User: The target is an Ecp2 effector protein-like domain-containing protein: MAPTARFPLFAMALAALLISSFANAATFPRLAPFKNITGVSWSSLQAGLSTCDPATFAYDLSLDAADWRECAALHSEWTTEKGFFRVSKPDRGIYVPILSETGCSLAVEPHNPLFGPYIIGNQDVENILFHSLRDFSRGTLLAVNGNVSCDATGTGVRVPLAWKISKPAGPPVSREATRTTVPIRA

The starting minibinder is: QLNFDAGKPLSVKELREYFKDDKELREFLKVLIKQQRKLNGDEDGEVDSVKMTADQASRLKKYLKEQQQ

Predicted starting complex, target first:
Amino acid sequence: MAPTARFPLFAMALAALLISSFANAATFPRLAPFKNITGVSWSSLQAGLSTCDPATFAYDLSLDAADWRECAALHSEWTTEKGFFRVSKPDRGIYVPILSETGCSLAVEPHNPLFGPYIIGNQDVENILFHSLRDFSRGTLLAVNGNVSCDATGTGVRVPLAWKISKPAGPPVSREATRTTVPIRA
Amino acid sequence: QLNFDAGKPLSVKELREYFKDDKELREFLKVLIKQQRKLNGDEDGEVDSVKMTADQASRLKKYLKEQQQ
Repeated sequence: MAPTARFPLFAMALAALLISSFANAATFPRLAPFKNITGVSWSSLQAGLSTCDPATFAYDLSLDAADWRECAALHSEWTTEKGFFRVSKPDRGIYVPILSETGCSLAVEPHNPLFGPYIIGNQDVENILFHSLRDFSRGTLLAVNGNVSCDATGTGVRVPLAWKISKPAGPPVSREATRTTVPIRA
Repeated sequence: QLNFDAGKPLSVKELREYFKDDKELREFLKVLIKQQRKLNGDEDGEVDSVKMTADQASRLKKYLKEQQQ
């Protein structure tokens, strides 16, 4: 017999609803930005996942620097999450936040419109935050970007995208990105 | 003219020539070759032809259409 007492209690809820088990796994508390409002979705797994090669890192003083304490808090909360982000093809030249708090945002930008959607594992996100915090903080500020090659279309073939850590941008404006051609480093 | 439908085998030699003047297309071909090697189970093998997934074919067709301005 299944040991989970909660499932048995479901009996009534089961009749009530869809709650189909998959819905339960999707609940992440604090950062509703994962609900496809930015072309990003999250899927929970029972084990950690890595789908990217090691990232590159560089200071970028042109960024609106994040508060490193906010980034550290974000990293700490994220270390227990298991799953992956799916990043749909965003507009070229636009960074899409995948993690965001009041003073800290991790965002990604695909380089090539022929690639995507991207799969980014929880371990890859954690590693980017960890190394940024350890090696690229200056006082209370963190302004760092780089490149990372991650799985595209779920085939295991890894393709580069840019990433950055900074203060979150204001609400995204669907503007023409007058300087959309500004490559990051790549 | 090349047929970019999903699942249709495409010659790498012809694609390399067709894509030669566009950096994004050259990068795309490199990905298709790597993808095909993985599907073939032969990391060392030469790849004479590649196939695209439905998503890849759709993205390529859209990309090429936009290039026709």

Where do they meet?

Model: The binder's second and third helices sit against the target's N112–G116 loop, clustering around L114 and reaching target K89 and V159. All structures and binding effects here are model predictions, so experiments might show something different.

User: Binder F28, in helix 2, rests against target L114 and F115. Rate F28->W: helps, hurts, or neutral?

Model: Neutral, as predicted, so the start remains the working design. Tryptophan keeps those contacts and hydrogen-bonds to the L114 backbone. Binder K38 gains contact with target G156, but binder R59 loses its hydrogen bond to target G116, so the changes may cancel.

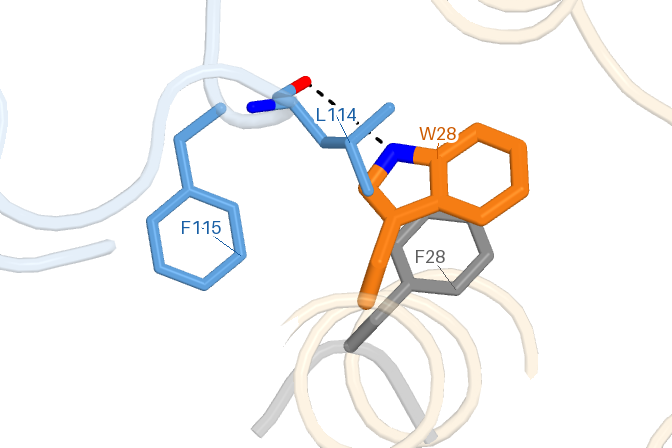
F28->W beside target L114 and F115, with the old side chain gray, the new one orange and target residues blue. Dashes in these pictures mark polar contacts in a single prediction; a bond that most other predictions lack is treated as absent in the text.

User: Binder E27, in helix 2, hydrogen-bonds to target N112. Would E27->D be a step backward?

Model: No, the prediction is more like standing still, and E27 stays. The shorter aspartate only grazes N112 and F115, apparently at little cost here.

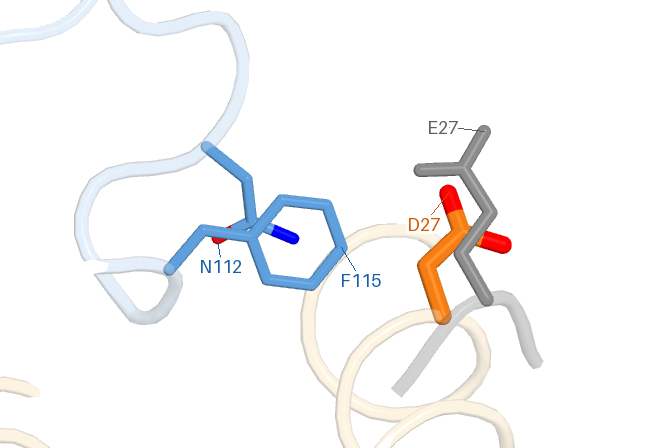
E27->D with target N112 and F115.

User: Binder Q56, in helix 3, brushes target T153. Is Q56->N something I'd regret ordering?

Model: Not really; predicted binding is about unchanged, and Q56 stays. Asparagine makes no stable contact. Binder Q35 gains contacts while R59 and L60 lose some packing, perhaps an even trade.

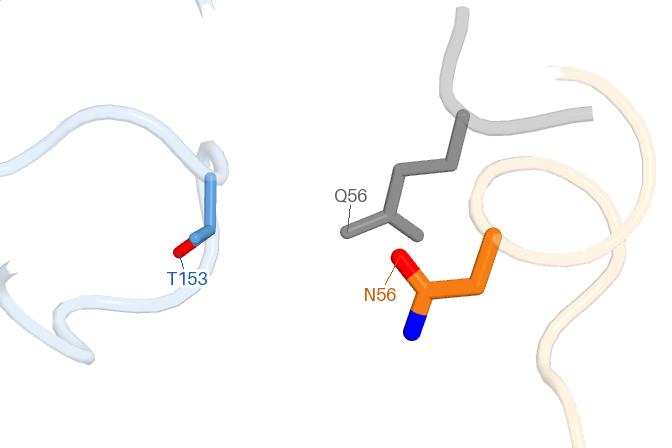
Q56->N with target T153.

User: Binder E24, in helix 2, lies against target N112 and makes a backbone hydrogen bond to it. Does E24->W outperform the working design?

Model: Yes, it is predicted to, and it becomes the working design. Tryptophan keeps the backbone bond and spreads across target H111, N112 and P113. Its broad ring probably covers this loop better than glutamate, outweighing binder R59's lost packing against target L114.

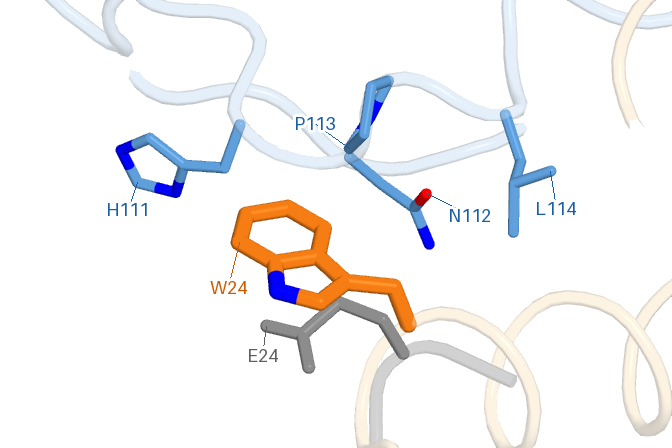
E24->W with target H111, N112, P113 and L114.

User: Binder E27 now leans on target F115 as well as bonding to N112. Would E27->D strengthen the grip in this setting?

Model: No, it weakens the modelled grip. Aspartate again only skims both residues, probably for lack of reach. With glutamate now also packing, there may be more to lose.

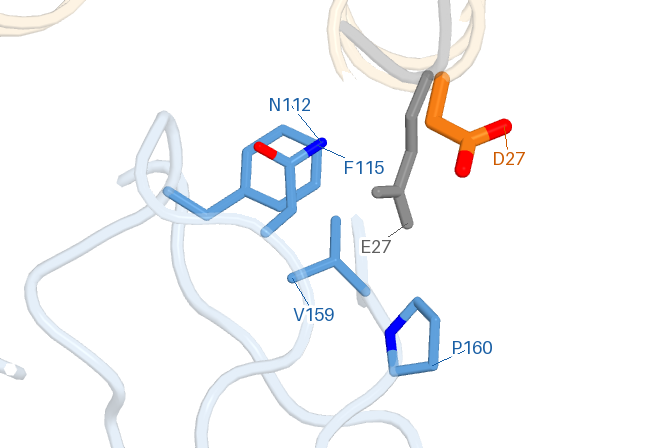
E27->D with target N112, F115, V159 and P160.

User: Binder L25, in helix 2, nestles against target L114. Is L25->D an improvement or a regression?

Model: A large predicted regression. Aspartate hydrogen-bonds to target N112 instead, and the binder shifts, losing contacts that include W24's with target P113 and E27's bond to N112. A charged group likely makes a poor partner for hydrophobic L114.

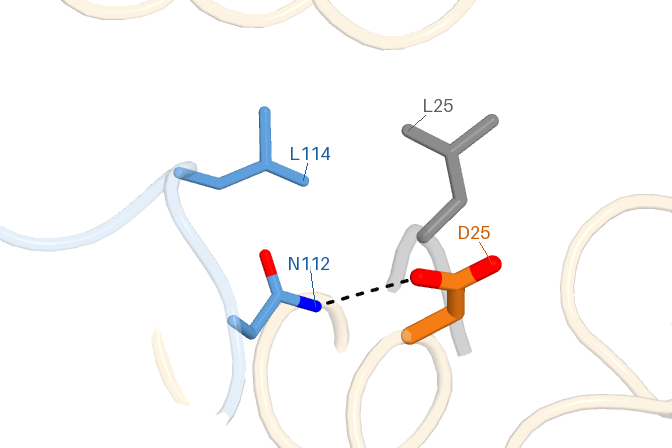
L25->D with target N112 and L114.

User: Binder R59, in helix 3, touches target G116 and hydrogen-bonds to its backbone. Does R59->Y help, hurt, or neither?

Model: It helps predicted binding and joins W24 in the working design. Tyrosine hydrogen-bonds to the target K89 backbone and fits against K89, L114, F115, G116 and P117. Binder D55 also gains a salt bridge with target R86. The ring probably suits this largely nonpolar patch, and removing a positive charge near K89 may contribute.

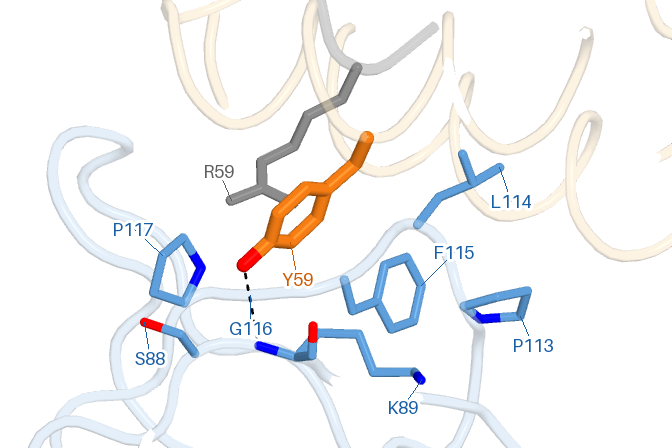
R59->Y with target S88, K89 and P113 through P117.

User: Binder F28 currently contacts target L114. Would F28->I be a step backward?

Model: Yes, predicted binding worsens greatly. This candidate cannot be placed reliably on the target, so its contacts are unknown. Since tryptophan is tolerated in the starting design, the position seems to need a large aromatic side chain, beyond mere hydrophobicity.

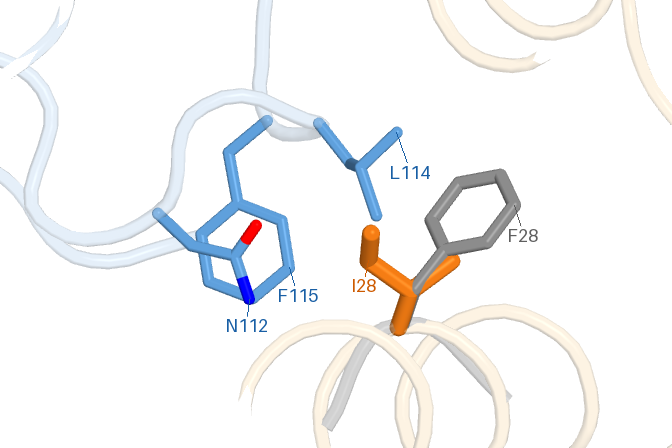
F28->I overlaid on the earlier design's pose, with target N112, L114 and F115.

User: Binder E43 sits in a loop without lasting target contact. Would I regret ordering E43->P?

Model: Not really; computed binding is much the same, and E43 stays. Proline doesn't engage the target either, though binder K38 gains a hydrogen bond to the target G156 backbone. The loop presumably accommodates proline's rigidity.

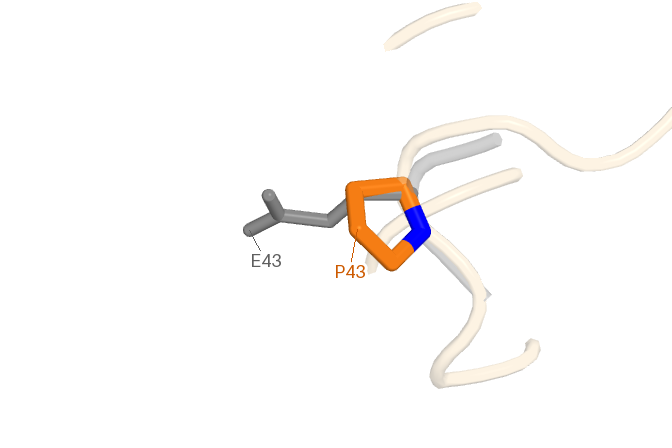
E43->P with the old binder overlaid on the new pose and no target residue near enough to draw.

User: Binder S58, in helix 3, also lacks a stable target contact. Does S58->T outperform the working design?

Model: No, they are predicted to perform alike, so S58 stays. Threonine likewise remains off the target, probably leaving its extra methyl group nothing to do.

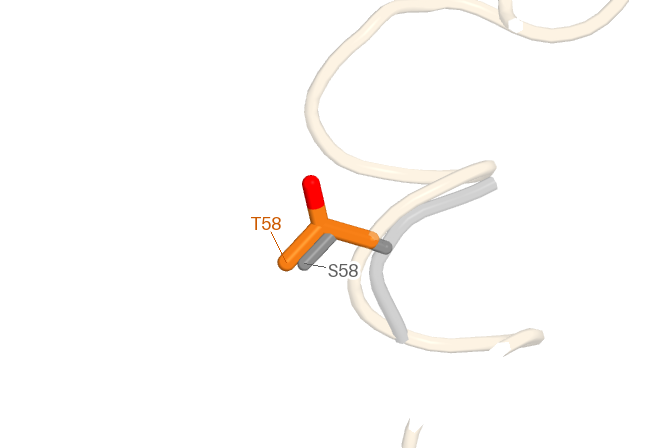
S58->T, with no target residue near enough to draw.

User: Binder K62, in helix 3, just reaches target D91. Would K62->N strengthen the grip?

Model: No, expected binding stays roughly where it is, and K62 is kept. Asparagine loses that faint contact, which apparently contributes little.

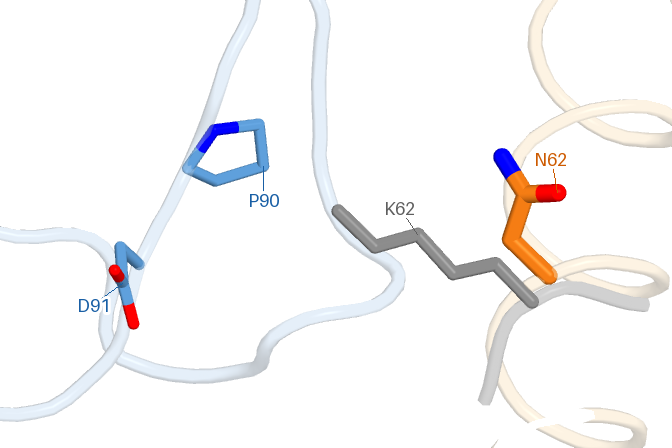
K62->N with target P90 and D91.

User: Binder V31, in helix 2, sits against target F115 and V159. Is V31->D an improvement or a regression?

Model: A severe regression in the predictions, with no dependable bound arrangement. Burying a carboxylate against these hydrophobic side chains would likely be costly.

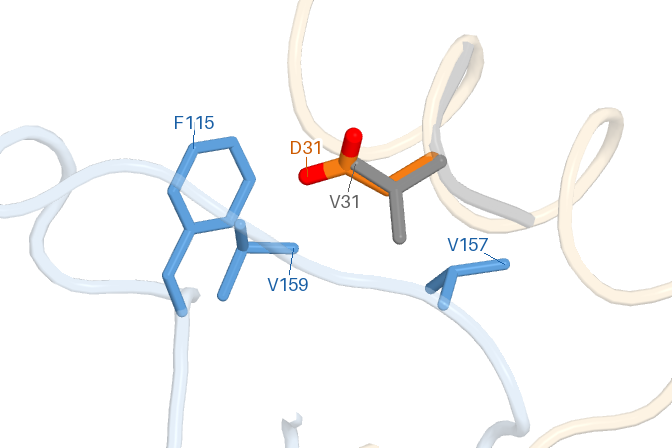
V31->D overlaid on the earlier design's pose, with target F115, V157 and V159.

User: Binder K38, in helix 2, lies along target G156 and V157. How does K38->P rate?

Model: It hurts predicted binding badly. Proline holds neither contact, and because it lacks a backbone amide hydrogen, it may also disrupt the helix.

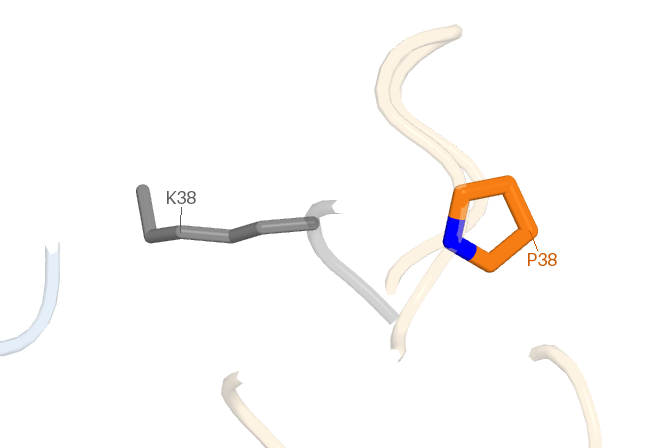
K38->P with the old binder overlaid on the new pose and no target residue within drawing range.

User: Binder Q56 now lightly touches target T155. Would Q56->N be a step backward here?

Model: Yes, modelled binding worsens sharply. Asparagine again has no lasting contact, and binder D55 loses its salt bridge with target R86, although binder F28 regains target F115. The starting design lacks that bridge, which may explain why the same replacement is neutral there.

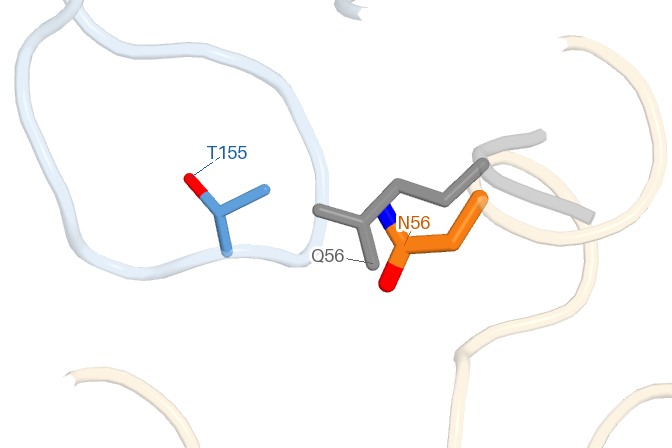
Q56->N with target T155.

User: Binder Q35, in helix 2, rests on target T155. Is Q35->N something I'd regret ordering?

Model: Probably; predicted binding gets far worse. Asparagine still touches T155 and even hydrogen-bonds to its backbone, so the contacts don't explain the drop.

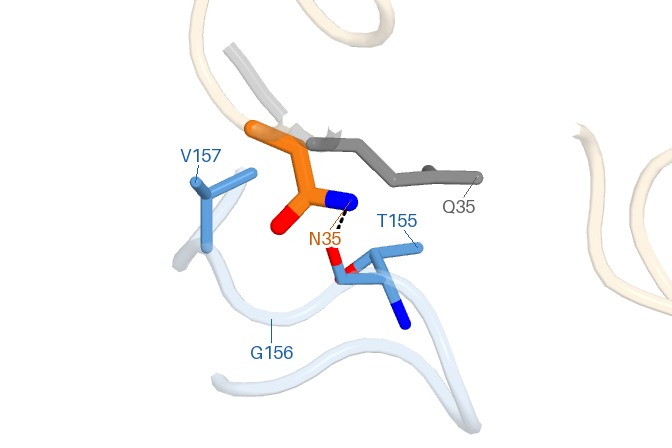
Q35->N with target T155, G156 and V157.

User: Which design comes out best?

Model: The E24->W/R59->Y design has a confidently modelled interface and is predicted to bind far better than the start: QLNFDAGKPLSVKELREYFKDDKWLREFLKVLIKQQRKLNGDEDGEVDSVKMTADQASYLKKYLKEQQQ

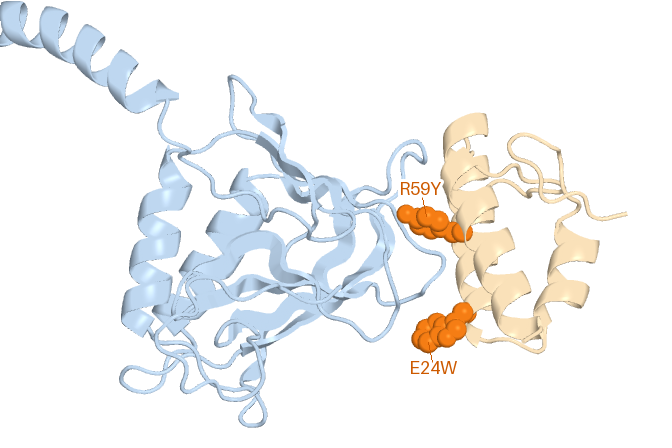
The final complex, with the target pale blue, the binder pale orange and the E24->W/R59->Y side chains as orange spheres.

User: What does this target want from a binder?

Model: The predictions favor aromatic and hydrophobic coverage of the target's H111–P117 loop. Binder W24 covers H111 through P113, and Y59 covers L114 through P117 while bonding to the target K89 backbone. Binder L25 and an aromatic ring at 28 meet target L114, as do L60 and Y63, which no candidate tests. Nonpolar binder V31 suits target F115 and V159.

Around that core, they favor keeping the binder's longer polar side chains: E27 for target N112, Q35 and K38 along target T155–V157, and Q56, which may support the bridge from binder D55 to target R86. The replacements at binder 43, 58 and 62 make little predicted difference. The predictions argue against aspartate at 25 or 31, isoleucine at 28, proline at 38, and shortening 27, 35 or 56, even where shortening looks harmless in the starting design.